Reshaping a minibinder against a Pseudonocardia Aha1-like protein

Our target is a protein from Pseudonocardia that contains an Activator of Hsp90 ATPase homologue 1/2-like C-terminal domain.

Its sequence, which may cover only that domain, is: MSVVSVEKDASARTLTITAEFDAPAERVWRLWAEPRTLERWWFPPGVTATVHEHDLVVGGRVTYDCATPDGPRSGSWAVSHVDEPRRVEFTMSDPGVPSTSVCITVADRPGGTRVTILVRFAGGDDMELLLSLGFDRGLSAAVAQGDDLLAAES

We start from this helical, 87-residue minibinder: SAAERRRAARREVIRMFRRIPDGEEPPEAAPERVRGYLPFIDPEDREALIEALRERLDVLQRLPFRPPGAPELREAARDILRILEEA

Predicted complex (target, then binder):
Amino acid sequence: MSVVSVEKDASARTLTITAEFDAPAERVWRLWAEPRTLERWWFPPGVTATVHEHDLVVGGRVTYDCATPDGPRSGSWAVSHVDEPRRVEFTMSDPGVPSTSVCITVADRPGGTRVTILVRFAGGDDMELLLSLGFDRGLSAAVAQGDDLLAAES
Amino acid sequence: SAAERRRAARREVIRMFRRIPDGEEPPEAAPERVRGYLPFIDPEDREALIEALRERLDVLQRLPFRPPGAPELREAARDILRILEEA
Repeated sequence: MSVVSVEKDASARTLTITAEFDAPAERVWRLWAEPRTLERWWFPPGVTATVHEHDLVVGGRVTYDCATPDGPRSGSWAVSHVDEPRRVEFTMSDPGVPSTSVCITVADRPGGTRVTILVRFAGGDDMELLLSLGFDRGLSAAVAQGDDLLAAES
Repeated sequence: SAAERRRAARREVIRMFRRIPDGEEPPEAAPERVRGYLPFIDPEDREALIEALRERLDVLQRLPFRPPGAPELREAARDILRILEEA
């Protein structure tokens, strides 16, 4: 099982997803750190993503293009903090979508790894809009895809 | 003010669609409610609702995470737009 909780805090403007994996932290870290792996899970089913730039360092960028049933999309991360294999922070910016701040924390647990994905929204209206469109459910579904990859690549 | 009207329309659109992604109501329910509400909407509120719906559709099409129920949301939003624009 992967997602163990989904917590929303309107006053802090945060969405927190906690997930547990059976893999060690270094393998879980590769979900974000390897661009060919990131392409396979971070994006929903039916989306074909290509990651172009992938620099997980402070001031680095991750850029991608997606082919979707509704046409092409693009987006980027602006990386603001990295402590491999424990933490990465970035601002996620897709044209026409409110930007979000994302903090990934990777911690050991008995038998595997606990990951916290903390999303912070710039405003309450942005949070309400994105959650009303199912942002939380989409992110949870992506985490399940990542868990499947880790199980297959053991 | 125009800004207040836009914020109110955005909130109304969010309320219309909150339950569809959860499977708590069918996608045709919101268009049906709008059809009943339509005679009581003044033109400026109608325009604000159209703008808010177009914004929501644009964001939905561009989300990096496509949620369950996205096709149903898109269909409901397009139906409501048709209703509002034909008035």

The site on the target combines a helical stretch, from Glu128 to Ala141, with neighbouring strands and loops that supply Trp42, Asp70, Arg73, Met92 and Asp94. The binder meets it mainly with helix 1, helix 3 and the loop leading into helix 4.

All structures and effects here are computed, not measured: we compare mutants by how good their predicted interfaces look. Each is made from the best design so far, which we call the template, and every substitution is in the binder.

1. We begin with Pro64→Thr + Pro71→Thr. Pro64, in the loop, rests against the target's Met92 and Asp94, while Pro71, in helix 4, has no lasting contact. The mutant ranks far higher and becomes the template. Thr64 hydrogen-bonds to the target's Asp94 through both backbone and side chain, and lies against its Cys66 and Arg73; Thr71 only grazes its Asp70. Proline has neither a backbone NH nor a hydroxyl to donate, so position 64 is the likelier source of the gain, though the pair is not separated.

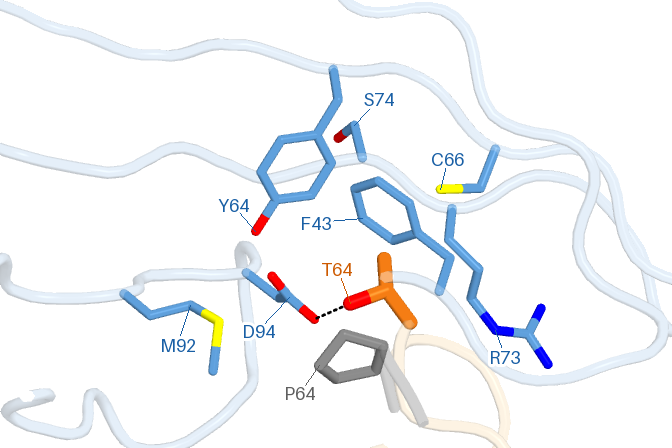
Pro64→Thr, with the old side chain in gray, the new one in orange, and target residues including Cys66, Arg73 and Asp94 in blue. Dashes in these pictures mark polar contacts in a single prediction; the description keeps to bonds found in a majority of the models.

2. Next comes Phe65→Tyr + Arg66→Pro, both in the loop. Phe65 sits in a hydrophobic pocket formed by the target's Trp42, Pro44, Met92, Phe135 and Leu139, and Arg66 makes a salt bridge to its Asp70. This one ranks lower. Tyr65 keeps the pocket contacts and adds hydrogen bonds to Trp42, while Pro66 trades the salt bridge for the target's Val47. The hydroxyl may crowd the pocket, or proline may constrain the loop.

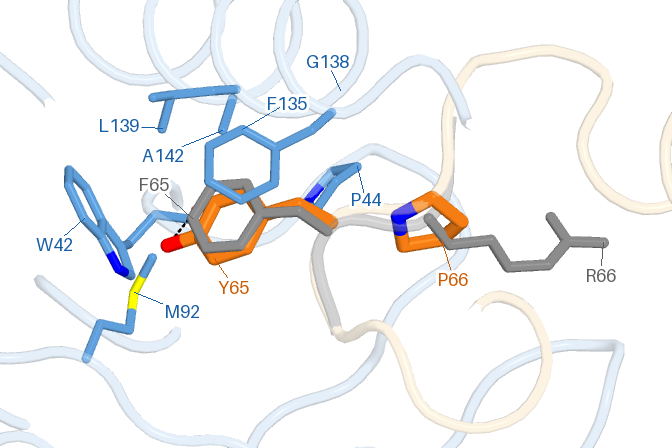
Phe65→Tyr + Arg66→Pro, shown with the target's Trp42, Pro44, Met92 and Phe135.

3. Now take Arg18→Gln + Val59→Trp. Arg18, in helix 1, has no steady partner; Val59, in helix 3, nestles against the target's Val97, Pro98 and Leu133. The result ranks far lower. The binder cannot be placed with confidence, so we have no new contacts to read. Plausibly, tryptophan is too large for the space valine occupies.

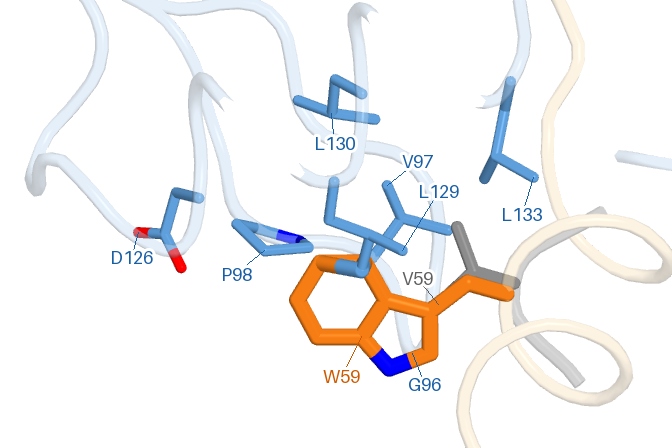
Val59→Trp, with the target's Val97, Pro98 and Leu133.

4. In Pro21→Ser + Leu60→Val, the helix 1 proline has a backbone hydrogen bond to the target's Arg137. The helix 3 leucine has one to the target's Arg73 and also touches its Leu133. Here the mutant ranks much lower. Ser21 adds a bond to the target's Ser132 backbone, but the binder's positions 60 and 63 both lose their bonds to Arg73. Valine, branched close to the backbone, may distort the end of helix 3.

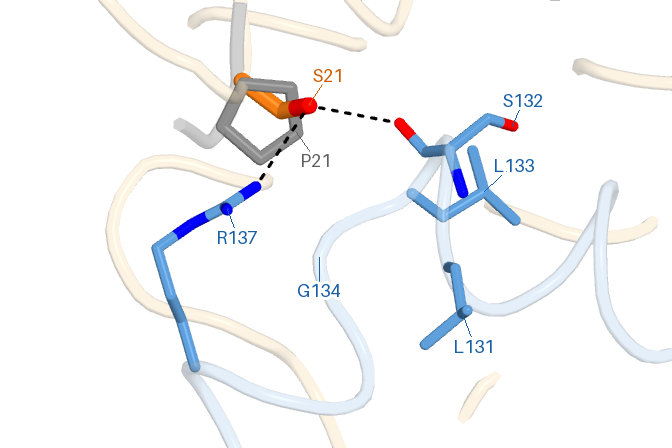
Pro21→Ser, beside the target's Ser132, Gly134 and Arg137.

5. Thr71→Ser changes a helix 4 residue that just brushes the target's Asp70. The rank is essentially unchanged, and we keep threonine. Ser71 does hydrogen-bond to Asp70, but an exposed bond at the rim competes with water and probably adds little.

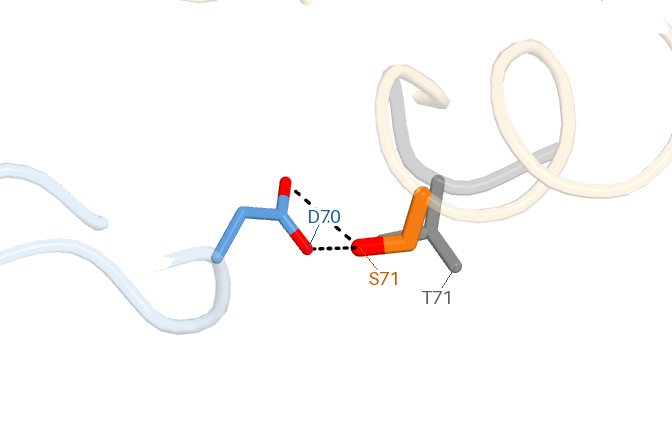
Thr71→Ser, next to the target's Asp70.

6. With Phe65→His we change only the ring that lies among the target's Trp42, Met92 and Phe135. It ranks higher, giving us a new template. His65 retains the pocket contacts and hydrogen-bonds to the Trp42 backbone. Tyrosine made that bond too, so the advantage may lie partly in histidine's smaller size.

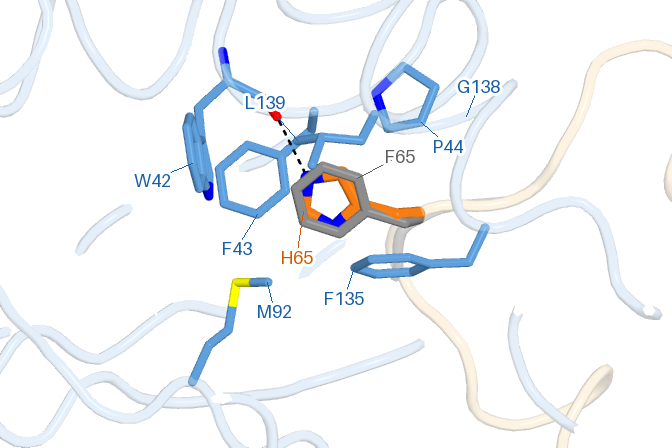
Phe65→His, among the target's Trp42, Met92, Phe135 and Leu139.

7. Consider Glu55→Asp + Arg66→Met. Glu55, in helix 3, touches the target's Leu129. Arg66 contacts the target's Thr68 and pairs with its Asp70, but also lies near its positively charged Arg73. The mutant ranks level with the template, which stays. Asp55 loses its contact, and Met66 keeps only Thr68. The salt bridge seems dispensable, perhaps because the nearby repulsion offsets it.

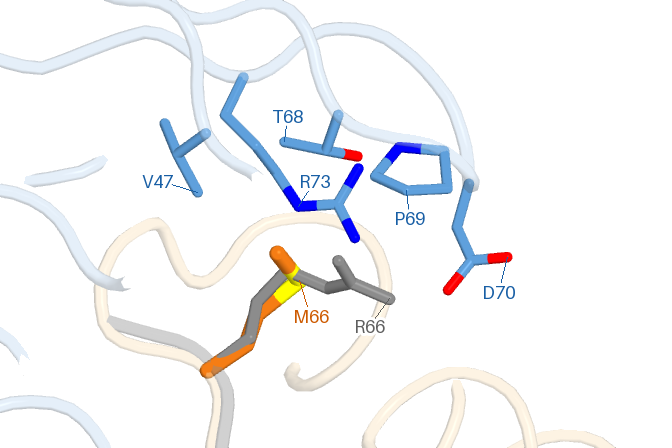
Arg66→Met, with the target's Thr68, Asp70 and Arg73.

8. Then we have Arg56→Tyr + Arg66→Ile. Arg56, in helix 3, lies along the target's Leu129 and Leu133 and hydrogen-bonds to its Ser132; Arg66 still sits between the target's Asp70 and Arg73. This pair ranks higher, and both substitutions carry forward. Tyr56 covers the same leucines and bonds to the Ser132 backbone, while Ile66 reaches the target's Val47. An aromatic ring probably suits those leucines better than a flexible, charged chain, though either substitution could contribute.

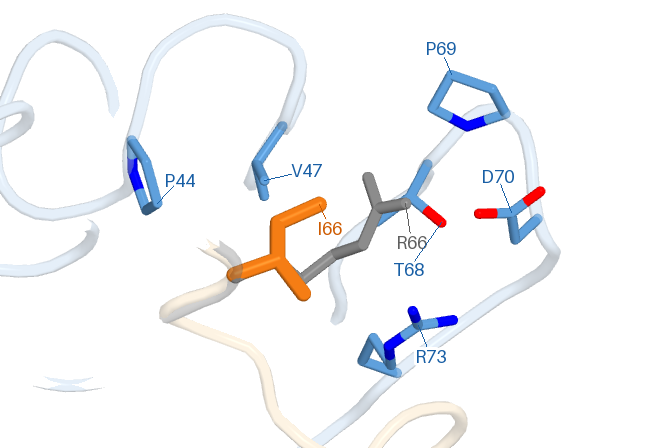
Arg66→Ile, with the target's Val47, Asp70 and Arg73.

9. Leu63→Met + Leu73→Val alters a loop leucine whose backbone bonds to the target's Arg73, and a helix 4 leucine touching the target's Leu133. It ranks below the template. Met63 gains contacts with the target's Val97, Leu133 and Phe135, but Val73 no longer reaches across, and the binder's Pro21 loses its bond to the target's Arg137. Those losses may outweigh the extra packing.

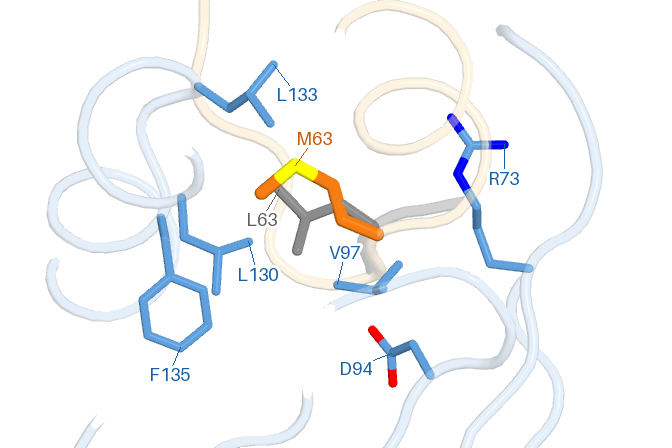
Leu63→Met, near the target's Arg73, Val97, Leu133 and Phe135.

10. We turn to Pro21→Gln + His65→Leu. Pro21 touches the target's Gly134 and bonds through its backbone to Arg137; His65 fills the pocket and bonds to the target's Trp42. The mutant ranks higher and takes over as template. Gln21 adds hydrogen bonds to Arg137 and the target's Ser132 backbone, and the binder's Arg18 now forms a salt bridge with the target's Glu128. Leu65 keeps nonpolar contact with Trp42, Met92 and Phe135. Better seating of helix 1 is a plausible explanation.

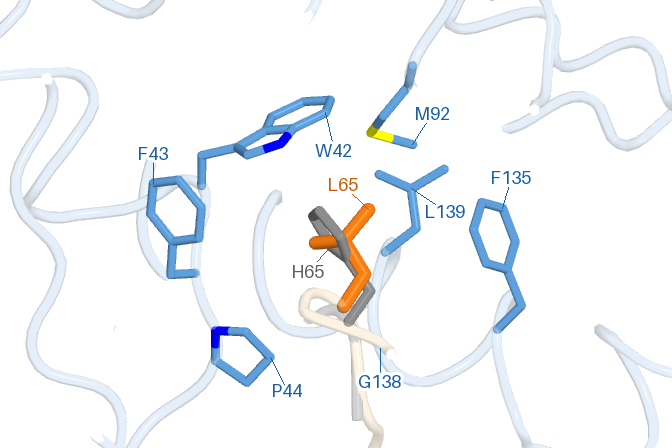
His65→Leu, among the target's Trp42, Met92 and Phe135.

11. For Leu65→Glu + Leu73→Phe, the first leucine occupies the pocket and the second, in helix 4, leans on the target's Leu133. The combination ranks far lower, with no reliable binding arrangement predicted. Burying a carboxylate among hydrophobic residues is costly and is the likely cause, although the bulkier Phe73 may also interfere.

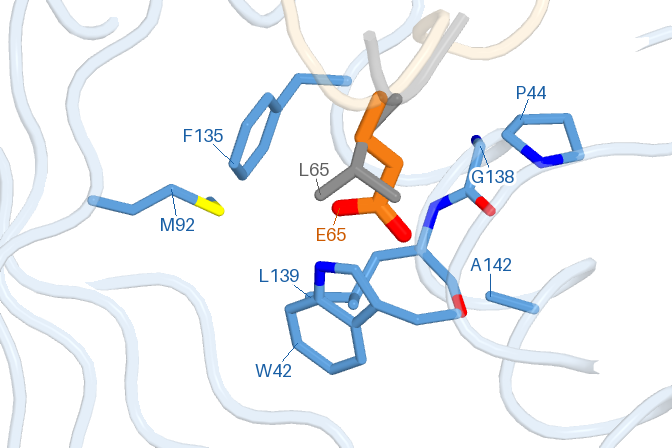
Leu65→Glu, laid onto the earlier design's pose, with the target's Trp42, Met92 and Phe135.

12. Leu65→His, on its own, replaces the leucine touching the target's Trp42, Met92 and Phe135. The two designs rank about equally, so leucine stays. His65 regains the Trp42 backbone bond and touches more of the pocket, to no apparent benefit. The comparison also suggests that Gln21 supplied the gain in mutant 10.

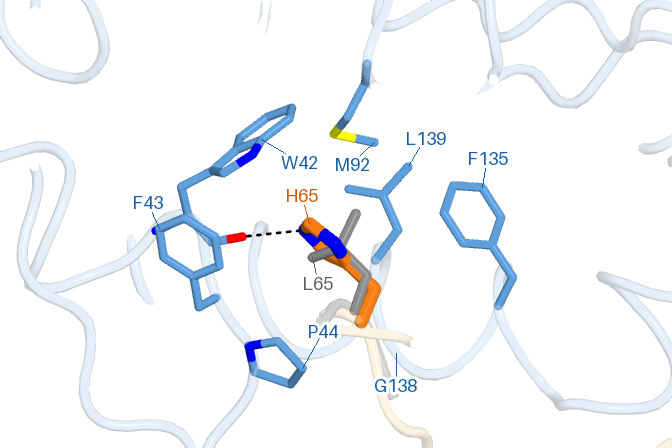
Leu65→His, with the target's Trp42, Phe43, Met92 and Phe135.

13. Gln21→Ile + Leu65→Val replaces the glutamine bonded to the target's Ser132 and Arg137, along with the pocket leucine. We see no real change in rank, and the template stands. Ile21 keeps the backbone bond to Arg137 and lies against that residue and the target's Gly134. Val65 touches the target's Met92, Phe135, Gly138 and Leu139. Packing can apparently stand in for glutamine's side-chain bonds, and the pocket seems to accept a smaller occupant.

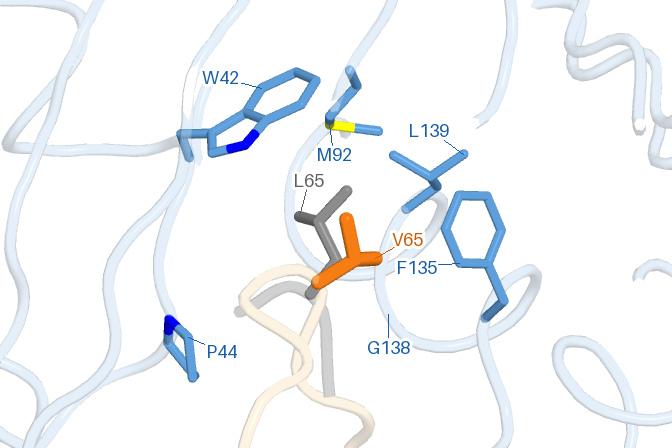
Leu65→Val, with the target's Met92, Phe135, Gly138 and Leu139.

14. Now we try Leu60→Glu + Leu63→Tyr. Both leucines make backbone bonds to the target's Arg73; Leu60 also touches its Leu133, and Leu63 its Phe135. This mutant ranks far below the template. The backbone bonds survive, and Tyr63 reaches the target's Met92, Val97 and Leu130, but Glu60 brings negative charge near its Asp70. Helix 1 also loses contacts, including the Arg18 salt bridge. Repulsion, or a bulky ring shifting the binder, could be responsible.

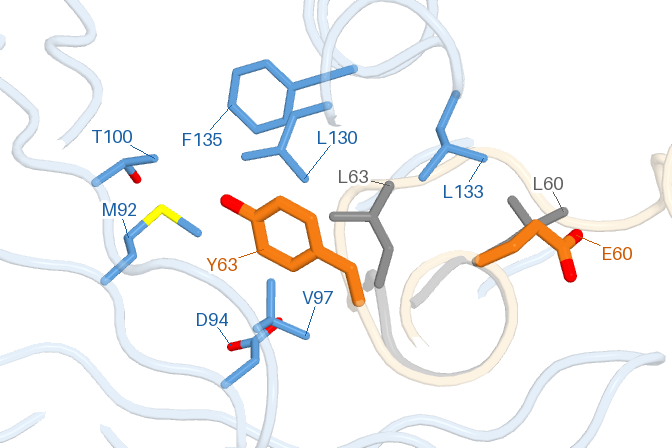
Leu60→Glu + Leu63→Tyr, with the target's Met92, Val97, Leu133 and Phe135.

15. In Gln21→His + Gln61→Met, Gln21 bonds to the target's Ser132 and Arg137, while Gln61, in helix 3, bonds to the target's Asp70 backbone and, through its own backbone, to Arg73. A lower rank follows. His21 touches Arg137 but makes no hydrogen bonds, not even the backbone one that isoleucine kept. Met61 retains the Arg73 link but cannot donate to Asp70. Either loss could explain the drop.

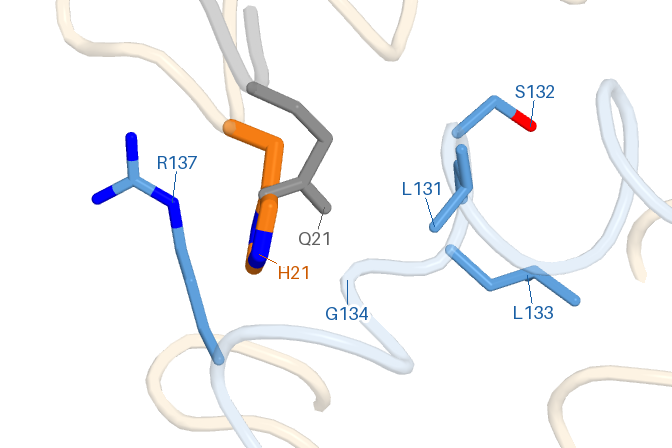
Gln21→His, beside the target's Ser132, Gly134 and Arg137.

16. Next is Tyr56→Val + Thr64→Phe. Tyr56 spans the target's Leu129, Ser132 and Leu133. Thr64 bonds to the target's Asp94 and fits among its Phe43, Tyr64, Cys66, Arg73 and Ser74. The pair ranks far lower. Val56 reaches only Leu129, and Phe64 keeps its neighbours but loses the bonds to Asp94. Two likely anchors are disrupted together, so we cannot divide the blame.

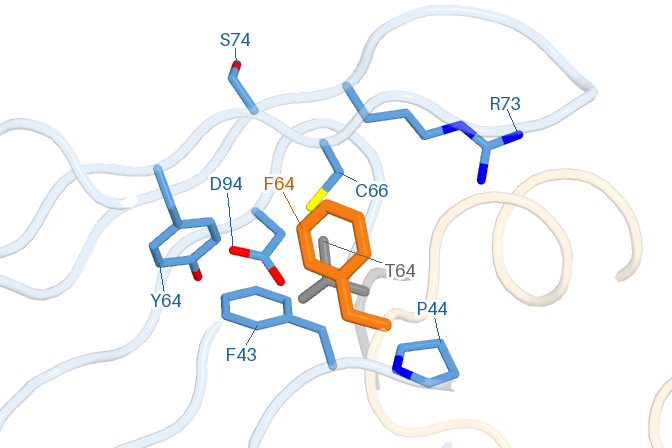
Thr64→Phe, among the target's Phe43, Tyr64, Cys66, Arg73 and Asp94.

17. Thr64→Ser + Arg74→His changes the threonine bonded to the target's Asp94 and a helix 4 arginine paired with the target's Asp70. It ranks lower than the template. Ser64 preserves the Asp94 bonds, but of threonine's other neighbours keeps only the target's Phe43, and His74 has no steady contact. The missing methyl group, the missing salt bridge, or both probably account for this.

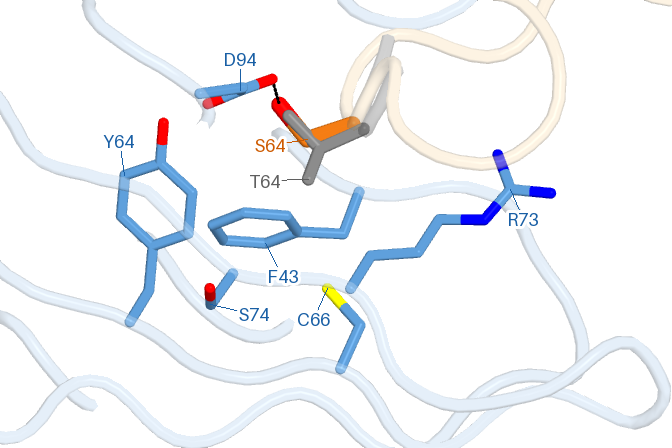
Thr64→Ser, with the target's Phe43, Cys66, Arg73 and Asp94.

The best design overall is mutant 10, which ranks far higher than the start and has a confidently predicted interface. It carries Pro21→Gln + Arg56→Tyr + Pro64→Thr + Phe65→Leu + Arg66→Ile + Pro71→Thr.

Its sequence is: SAAERRRAARREVIRMFRRIQDGEEPPEAAPERVRGYLPFIDPEDREALIEALREYLDVLQRLTLIPPGATELREAARDILRILEEA

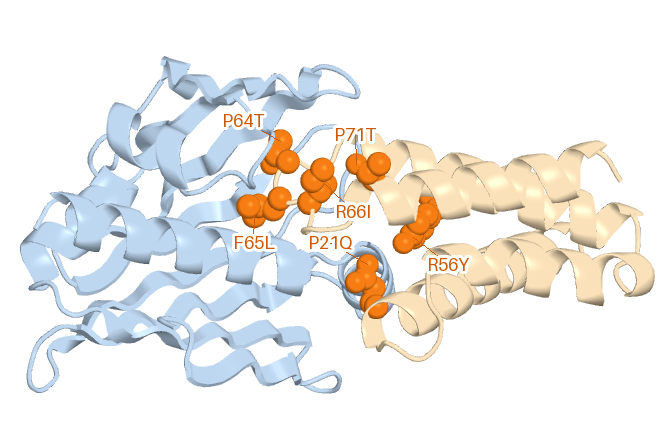
The final complex, with the target in pale blue, the binder in pale orange, and side chains that differ from the start as orange spheres.

So what does this target want from a binder? The predictions favor a loop anchored at positions 64 and 65. At 64 they favor threonine, which bonds to the target's Asp94 while its methyl group appears to supply packing. At 65 they favor a compact, uncharged side chain for the pocket around the target's Trp42, Met92 and Phe135: histidine and leucine do equally well, and valine looks acceptable. Position 66 does not seem to need a charge, and 71 takes threonine or serine.

Along the target's helical stretch, the predictions favor tyrosine at binder position 56, over Leu129 and Leu133, and glutamine or perhaps isoleucine at 21, with its backbone bond to Arg137 intact. They also favor keeping the binder's Val59, Leu60, Leu63 and Leu73 for nonpolar contact, the backbone bonds from 60, 61 and 63 to the target's Arg73, and the binder's Arg74 opposite Asp70.

The things to avoid are inferred from paired substitutions and so are less certain: negative charge at 60 or 65, large rings at 59, 63 or 64, and shorter side chains at 56, 60 or 73. Throughout, an added contact or hydrogen bond is no guarantee of a better predicted interface, especially when established ones are lost elsewhere.